Researcher: The target is the bacterial UPF0235 protein A2945_00530: MKIFVRVKPNAKEERVEKIDPPQGRAGEPHFKVSVKEPPTEGRANWAVERIIGKHFGVPPSRVRIVSGRASREKIVEIM

The starting antibody Fv, with heavy (HC) and light (LC) chains each numbered sequentially, is: VH: QVQLVQSGAEVKKPGASVKVSCKAFGYTSTIIIIHWVRQAPGQGLEWVGWINLSIDFANYAQKFQGRVTMTRDTSISTAYMELSRLRSDDTAVYYCARMDIIRLALDIWGQGTMVTVSS VL: DIQMTQSPSSVSASVGDRVTIACRASESIGKDLNWYQQRPGKAPQLLIYAASKLQSGVPSRFSGSGSGTDFTLTINSLQPEDFATYYCQQYNVSSWTFGGGTKLEIK

This is the structural model for those sequences.
Amino acid sequence: MKIFVRVKPNAKEERVEKIDPPQGRAGEPHFKVSVKEPPTEGRANWAVERIIGKHFGVPPSRVRIVSGRASREKIVEIM
Amino acid sequence: QVQLVQSGAEVKKPGASVKVSCKAFGYTSTIIIIHWVRQAPGQGLEWVGWINLSIDFANYAQKFQGRVTMTRDTSISTAYMELSRLRSDDTAVYYCARMDIIRLALDIWGQGTMVTVSS
Amino acid sequence: DIQMTQSPSSVSASVGDRVTIACRASESIGKDLNWYQQRPGKAPQLLIYAASKLQSGVPSRFSGSGSGTDFTLTINSLQPEDFATYYCQQYNVSSWTFGGGTKLEIK
């Protein structure tokens, strides 16, 4: 399963919200993911993997950022 | 301190739909994901899917894709599972269960709802 | 599609016996395995999580072991309340699967 994630780093609270896809696009679900970690790629990416695993009922190792590892807009695969 | 209480038994004819409710009591803020698991008479446990109550998103076992819908009403702390186009092999007890999001395990179960599909 | 195979499907034992129940995954799941106990007429209850960790309130006579594909639930010194059906379940992938169950009966 693939999902689209927009990351908000340095958030006060950890949160996942379902959001609408960009106008005129249909497809995979889109989520806004707020993490407390700074926008440093390794820290933010680890936090995204952990919180997505939490909300999708899988270990973090089964959450893979397949695109946008250095971007706040990511494509994430949940195996 | 958390309890899940399910709706009562249902008797349905083939081709109908059934909607089972699962109401949470106690520290309901700890309930993020509800799983649904069924058990046919004399058989083992079968995973149906889950709903994340916080983000209103559900994931279904492939076997049930297209026939099952999971919804929620956060104002009454209630999850629902609807199974359509019922057939006799859907006869089972349907359980809802809370997933402990740290342990990734079903630590609190509802009492089960018997759904009987017969002509 | 991770298949979970339990063996034996049933076992007869006496109070005080030691029983082992096996669970095998069709591919490596690390330690992403839970065990549940279901007494007759009751909902399942979580017994062991992460292959080997006891849920709160579970007696120490229960233990779990294994990693990868082969897992074992052991019950030392069976008690009357332990006669139930036991299920393993994997969460290594988003499509959860249960084993077929092992029914533990009084001899």
């Amino acid at each position: 399963m693939k999902i689209f994630v927009r990351v908000k780093p340095n958030a006060k609270e950890e949160r996942v919200e379902k959001i609408d896809p960009p106008q005129g696009r249909a497809g995979e679900p889109h989520f806004k993911v707020s993490v407390k970690e700074p926008p440093t790629e390794g820290r933010a990416n680890w936090a995204v993997e952990r919180i997505i695993g939490k909300h999708f009922g899988v270990p973090p190792s089964r959450v893979r950022i397949v695109s946008g590892r250095a971007s706040r807009e990511k494509i994430v695969e949940i195996m | 301190q958390v309890q899940l209480v399910q709706s009562g038994a249902e008797v349905k004819k083939p081709g109908a739909s059934v909607k089972v409710s699962c109401k949470a009591f106690g520290y309901t803020s700890t309930i993020i994901i509800i799983h649904w698991v069924r058990q046919a008479p004399g058989q083992g446990l079968e995973w149906v899917g889950w709903i994340n109550l916080s983000i209103d998103f559900a994931n279904y076992a492939q076997k049930f894709q297209g026939r099952v819908t999971m919804t929620r009403d956060t104002s009454i702390s209630t999850a629902y599972m609807e199974l359509s186009r019922l057939r006799s092999d859907d006869t089972a007890v349907y359980y809802c269960a809370r997933m402990d999001i740290i342990r990734l395990a079903l630590d609190i179960w509802g009492q089960g709802t018997m759904v009987t599909v017969s002509s | 599609d991770i298949q979970m195979t339990q063996s034996p499907s049933s076992v007869s034992a006496s109070v005080g016996d030691r029983v082992t129940i096996a669970c095998r995954a069709s591919e490596s799941i690390g330690k992403d395995l839970n065990w549940y106990q279901q007494r007759p007429g009751k909902a399942p209850q979580l017994l062991i999580y992460a292959a080997s960790k006891l849920q709160s309130g579970v007696p120490s006579r229960f233990s779990g072991s294994g990693s990868g594909t082969d897992f074992t639930l052991t019950i030392n010194s069976l008690q009357p309340e332990d006669f139930a059906t036991y299920y393993c379940q994997q969460y290594n992938v988003s499509s959860w699967t249960f084993g077929g169950g092992t029914k533990l009966e009084i001899k």

Modeller: Every structure and binding outcome here is a prediction, with no measurement behind it.

Researcher: The first step is HC I55Q, in CDR-H2. What happens?

Modeller: It is predicted to bind far more weakly. HC Ile55 rests against the target's strand residues Val16 and Phe31, while the glutamine variant cannot be placed with confidence. A polar amide probably suits this hydrophobic patch poorly.

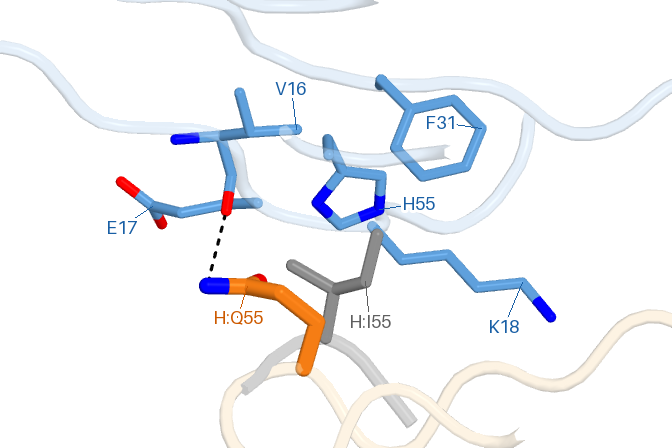
HC I55Q with target Val16, Glu17, Lys18, Phe31 and His55, showing the old side chain in gray, the new in orange and target residues in blue. Throughout, dashed lines are the polar contacts of just the one model drawn; a bond that most other predictions lack is treated as absent in the text.

Researcher: What about HC F57R, in the same loop?

Modeller: Binding is predicted to be much weaker. HC Phe57 lies against target Met1, Pro29, Phe31 and Phe56, and with arginine no reliable pose emerges. The likely cost is trading a well-packed ring for a charge among nonpolar groups.

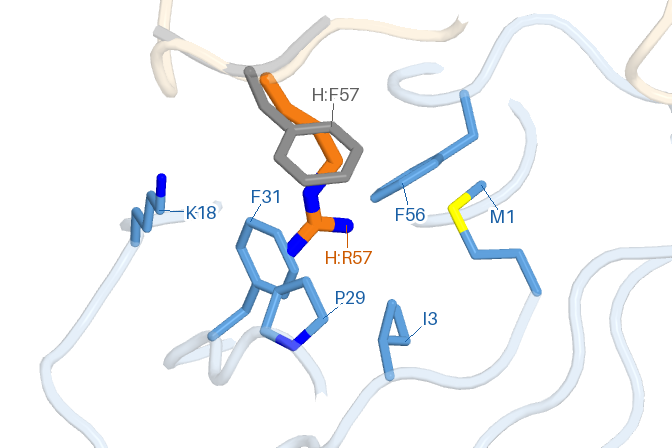
HC F57R laid onto the parent's pose, with target Met1, Pro29, Phe31 and Phe56.

Researcher: And HC F57Y?

Modeller: This too is predicted to bind far more weakly. Tyrosine keeps the ring, yet the antibody's placement becomes uncertain. The patch around target Phe31 and Phe56 may offer the added hydroxyl neither room nor a hydrogen-bond partner.

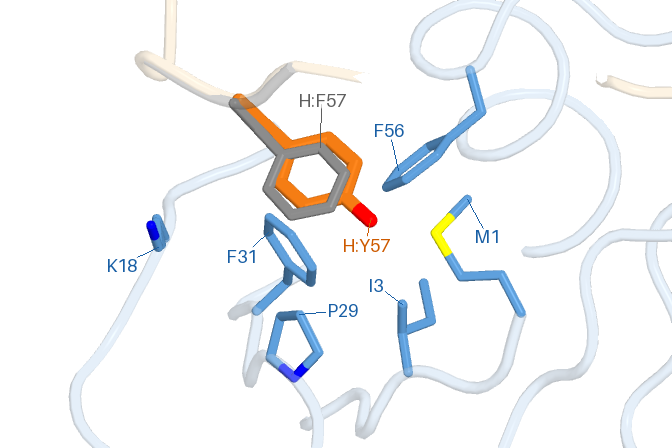
HC F57Y overlaid on the parent's pose, beside target Met1, Pro29, Phe31 and Phe56.

Researcher: How does HC F57K fare?

Modeller: The prediction is much weaker binding, so the starting design remains the parent. There is no dependable structure to inspect, but lysine's flexible, charged chain presumably cannot replace the flat face that phenylalanine presents to the target's nonpolar residues.

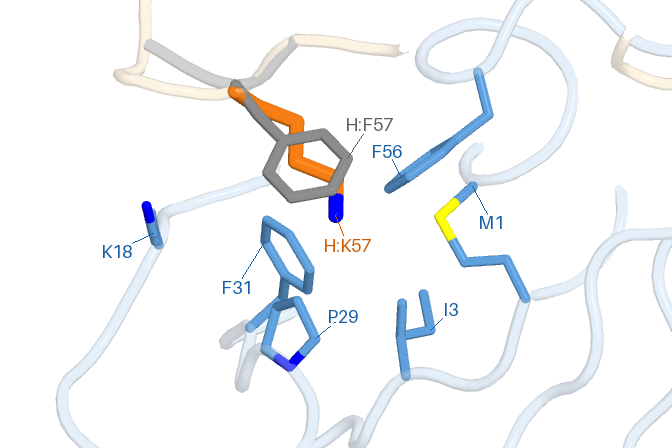
HC F57K on the parent's pose, near target Met1, Pro29, Phe31 and Phe56.

Researcher: What does LC Y91F do in CDR-L3?

Modeller: It is predicted to bind more tightly and becomes the parent. LC Tyr91 leans on target Pro59, whereas LC Phe91 hydrogen-bonds through its backbone to target Arg62. That arginine loses its hydrogen bonds with LC Asn92 and gains a salt bridge with LC Asp32. HC Ile33 also picks up target Phe56, and HC Asn59 reaches target Met1. Removing the hydroxyl may let the interface settle differently, which would make the benefit indirect.

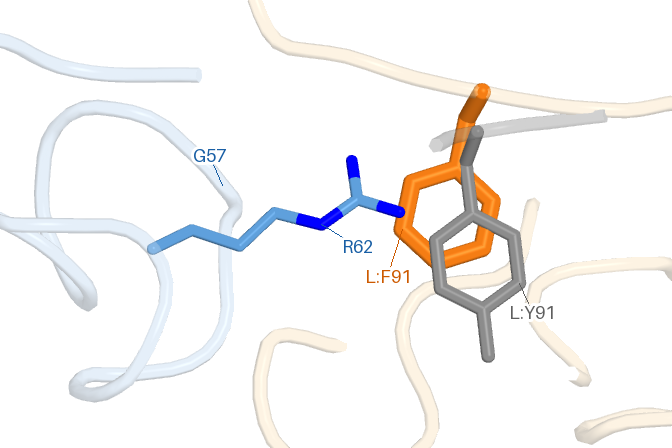
LC Y91F with target Gly57 and Arg62, the old binder laid onto the new pose.

Researcher: How about HC I31V, in CDR-H1?

Modeller: Predicted binding is essentially unchanged, and the parent stays. Neither isoleucine nor the shorter valine touches the target consistently here, which may be why losing a carbon matters little.

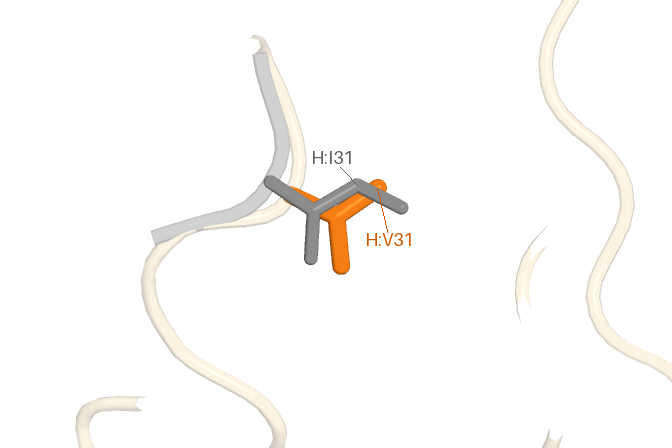
HC I31V, with no target residue close enough to draw.

Researcher: What follows from HC N52S, in CDR-H2?

Modeller: The variant is predicted to bind far more weakly than this parent. HC Asn52 hydrogen-bonds to the backbone of target His55, in a helix, and serine leaves the complex without a trustworthy pose. Serine can also form hydrogen bonds, but it may be too short to make this one.

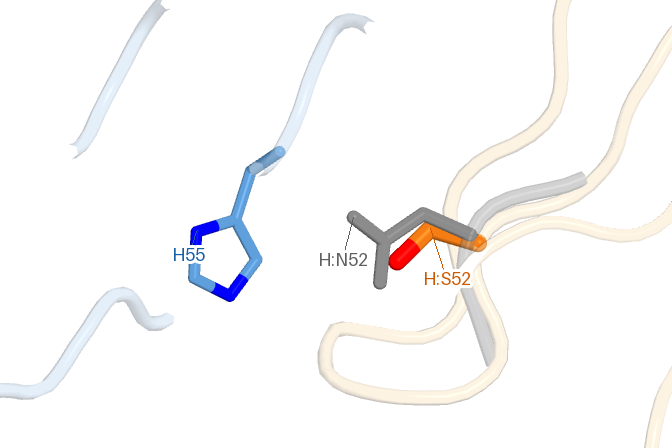
HC N52S placed on the parent's pose, with target His55.

Researcher: And HC I102D, in CDR-H3?

Modeller: Tighter binding is predicted, so it joins LC Y91F in the parent. Neither residue at this position makes a lasting contact with the target. Elsewhere, HC Ile31 gains packing against target Lys54 and His55, and HC Ile55 also reaches that histidine, while HC Ile33 loses target Phe56. Aspartate may shift the loops or suit an exposed site better, but direct contacts do not explain the gain.

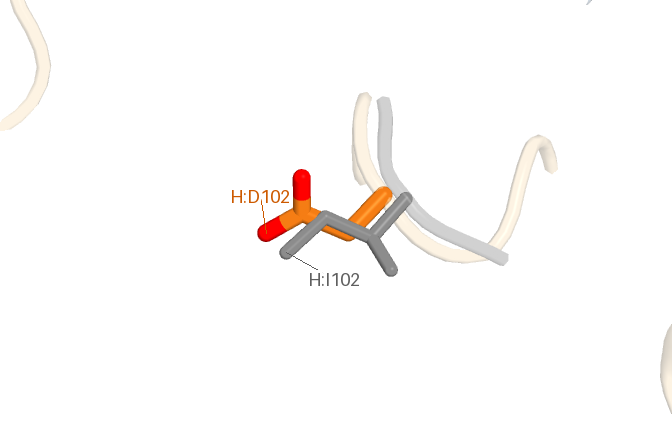
HC I102D, with no target residue within drawing distance.

Researcher: What is the effect of LC W96V, in CDR-L3?

Modeller: It is predicted to bind much more weakly. LC Trp96 hydrogen-bonds to the backbone of target Gly57 in the starting design, but only grazes that residue in this parent, and valine makes no regular contact. So small a loss does not explain the drop. The large ring may help support the neighbouring loops where the heavy and light chains meet.

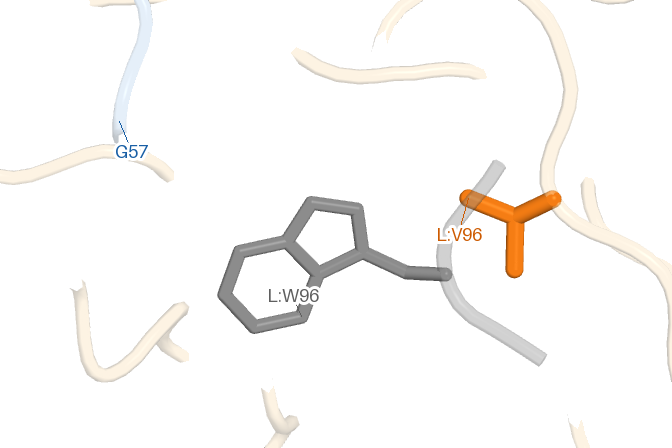
LC W96V beside target Gly57.

Researcher: Suppose the mutation is HC I33Y, in CDR-H1.

Modeller: Then predicted binding is far weaker. HC Ile33 sits against target His55, while tyrosine yields no convincing arrangement of the complex. Its long, rigid ring may crowd a part of the target helix that accommodates a compact aliphatic group.

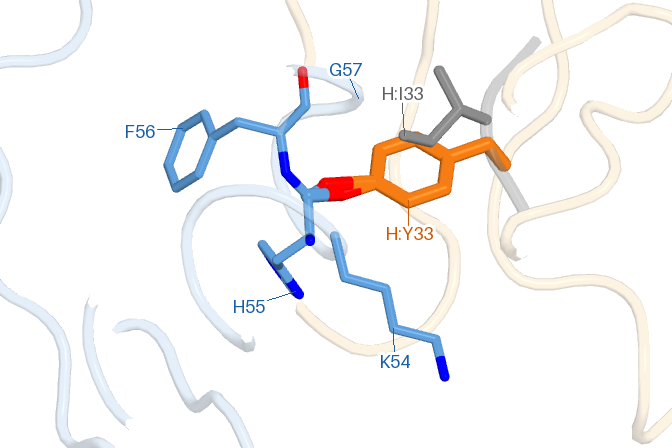
HC I33Y with target Lys54, His55, Phe56 and Gly57.

Researcher: Back in CDR-H2, what about HC F57M?

Modeller: That is predicted to bind more weakly. Methionine keeps the same target partners as phenylalanine: Met1, Pro29, Phe31 and Phe56. Taken with the arginine, lysine and tyrosine results on the starting design, this suggests that a nonpolar side chain preserves the pose, and that phenylalanine's rigid ring fills the site better than a flexible thioether.

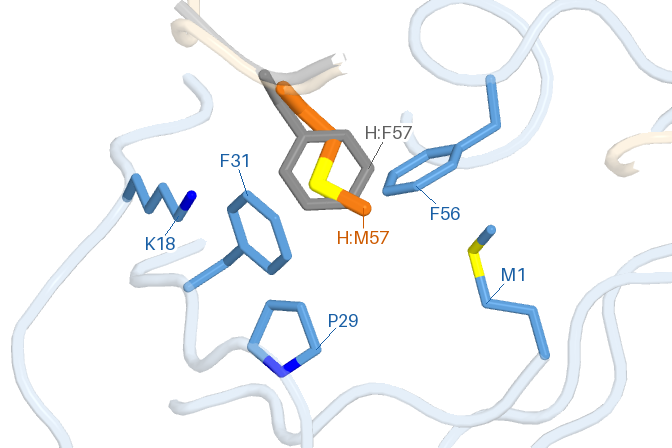
HC F57M among target Met1, Lys18, Pro29, Phe31 and Phe56.

Researcher: And HC I55Y?

Modeller: Much weaker binding is predicted. HC Ile55 now contacts target Val16, Phe31 and His55, and the tyrosine variant has no well-defined placement. Glutamine and tyrosine both add polarity and give up isoleucine's compact branched shape, so either feature could matter here.

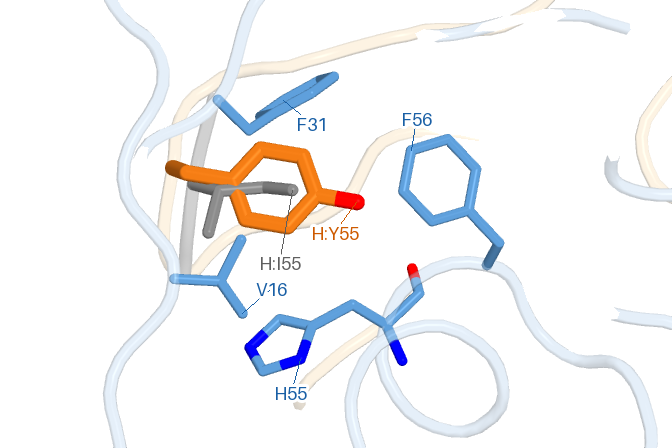
HC I55Y superimposed on the parent's pose, with target Val16, Phe31, His55 and Phe56.

Researcher: How does HC M99K, in CDR-H3, compare with the parent?

Modeller: It is predicted to bind far more weakly. HC Met99 covers target Gly57, a loop residue with no side chain, and with lysine the binding mode is unclear. The two side chains are similar in length, so the likelier problem is burying a charge against the target's backbone.

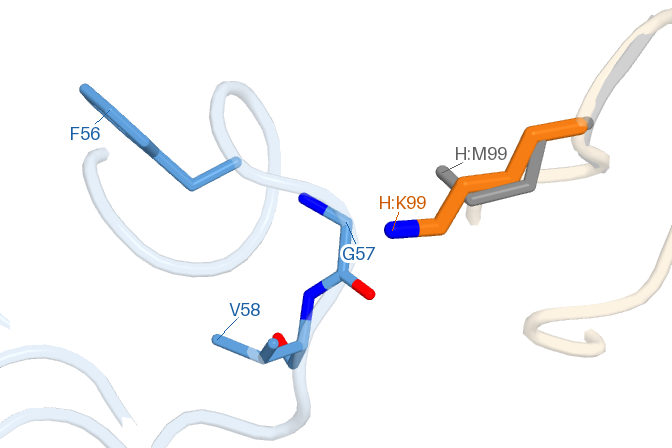
HC M99K set onto the parent's pose, with target Phe56, Gly57 and Val58.

Researcher: What about HC R103K, further along that loop?

Modeller: It is predicted to bind about as tightly as the parent and is not carried forward. Both side chains are positive and neither holds a contact with the target, so the interface probably has little to gain or lose.

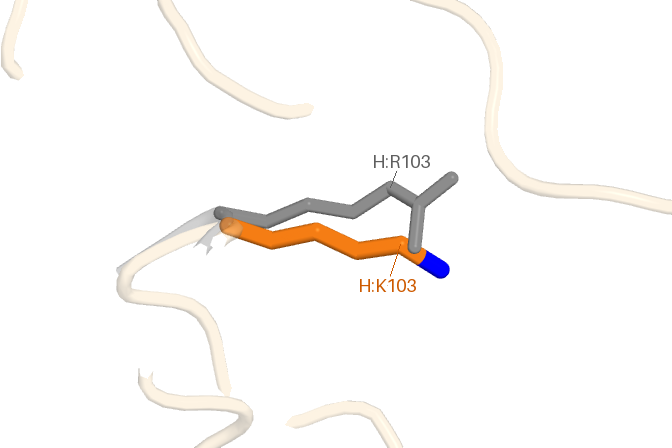
HC R103K, with no target residue near enough to show.

Researcher: What happens with LC D32Q, in CDR-L1?

Modeller: Predicted binding weakens sharply. LC Asp32 forms the salt bridge with target Arg62 that appears with LC Y91F, and the glutamine variant cannot be positioned reliably. Glutamine is longer and neutral, which suggests that the negative charge, and perhaps the short reach, matter opposite this arginine.

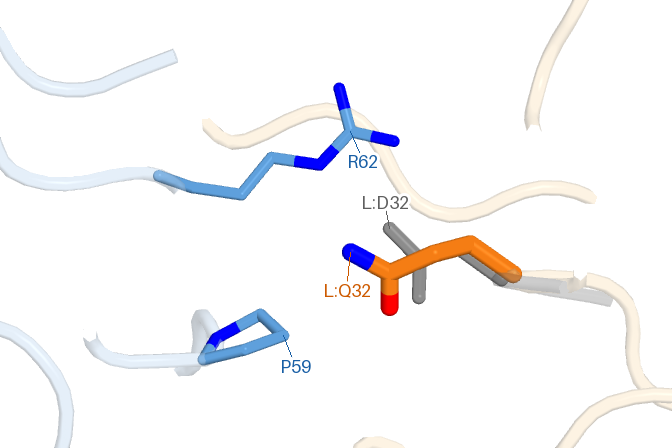
LC D32Q laid over the parent's pose, with target Pro59 and Arg62.

Researcher: What does HC N52S do now that the parent carries HC I102D?

Modeller: It is again predicted to bind more weakly, though by less. This time there is a pose to read: the hydrogen bond to the backbone of target His55 is gone, and serine only brushes that residue. LC Asp32 gains packing against target Arg62, which does not make up the difference. Both steps fit the idea that asparagine's reach matters.

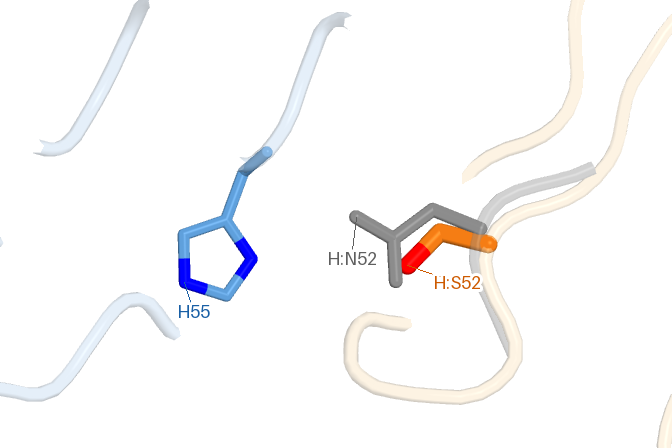
HC N52S next to target His55.

Researcher: And LC F91S, in CDR-L3?

Modeller: Weaker binding is predicted. In this parent LC Phe91 only skims target Gly57 and Pro59, as serine does, so the differences lie elsewhere. Target Arg62 loses its salt bridge with LC Asp32, instead hydrogen-bonding with LC Asn92 and touching LC Val93. HC Ile31 also loses target Lys54, and HC Asn59 loses target Met1. Since the salt bridge is absent with both tyrosine and serine, a ring without a hydroxyl may favor the arrangement that allows it.

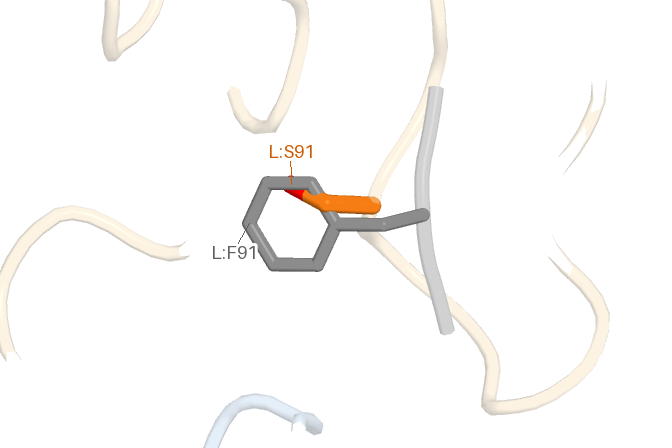
LC F91S with the old binder laid onto the new pose and no target residue close enough to draw.

Researcher: How does LC V93W, in the same loop, fare?

Modeller: This mutation is predicted to make the antibody bind much more weakly. LC Val93 nestles against target Met1, Phe56, Ile78 and Met79, and tryptophan keeps all but Phe56. HC Ile31 also loses target Lys54 and His55, and HC Ile55 loses that histidine too. The bulky indole may wedge the target helix away from the heavy chain.

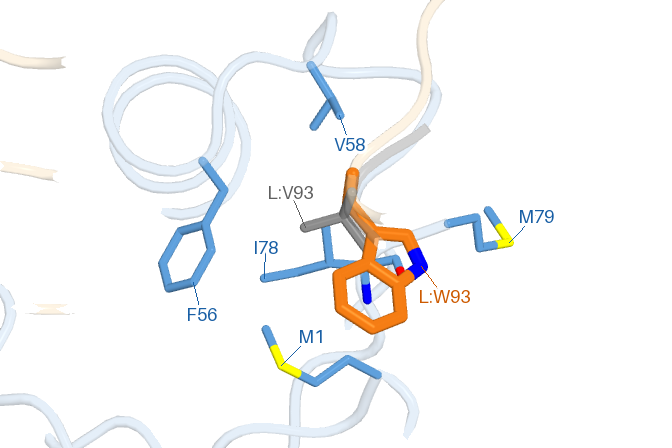
LC V93W with target Met1, Phe56, Val58, Ile78 and Met79.

Researcher: Which design comes out best overall?

Modeller: The parent carrying LC Y91F and HC I102D. It is predicted to bind far more tightly than the starting design, with moderate confidence in the modelled interface. Its sequence is: VH: QVQLVQSGAEVKKPGASVKVSCKAFGYTSTIIIIHWVRQAPGQGLEWVGWINLSIDFANYAQKFQGRVTMTRDTSISTAYMELSRLRSDDTAVYYCARMDIDRLALDIWGQGTMVTVSS VL: DIQMTQSPSSVSASVGDRVTIACRASESIGKDLNWYQQRPGKAPQLLIYAASKLQSGVPSRFSGSGSGTDFTLTINSLQPEDFATYYCQQFNVSSWTFGGGTKLEIK

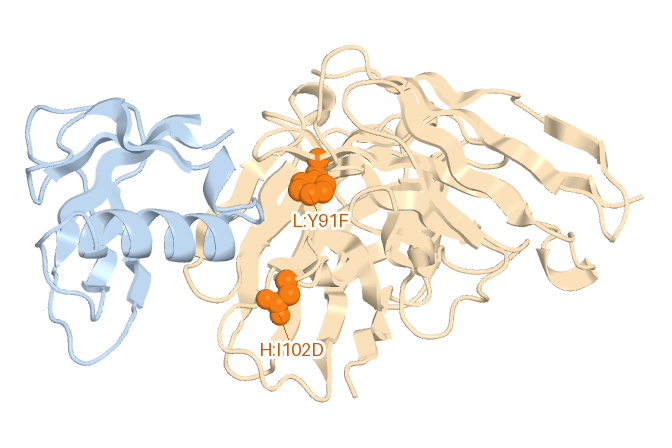
The whole final complex, with the target pale blue, the binder pale orange and the side chains from LC Y91F and HC I102D as orange spheres.

Researcher: What does this target want from a binder?

Modeller: The predictions favor closely fitted nonpolar side chains. Phenylalanine at HC 57 suits target Met1, Pro29, Phe31 and Phe56, and isoleucine at HC 55 suits target Val16, Phe31 and His55. Compact residues are favored at HC Ile33, against target His55, and at LC Val93, against the target's termini and Phe56, while uncharged HC Met99 covers target Gly57. HC Trp50 and Leu104 also pack against the target, but no step tests them.

The favored polar contacts are HC Asn52 to the backbone of target His55 and LC Asp32 to target Arg62. Phenylalanine at LC 91, tryptophan at LC 96 and aspartate at HC 102 are preferred despite little or no direct contact, possibly because they shape the loops.

The predictions argue against positive charge at HC 57 or 99, polar groups at HC 55 or 57, large rings at HC 33 or LC 93, smaller side chains at HC 52, LC 91 or LC 96, and losing the charge at LC 32.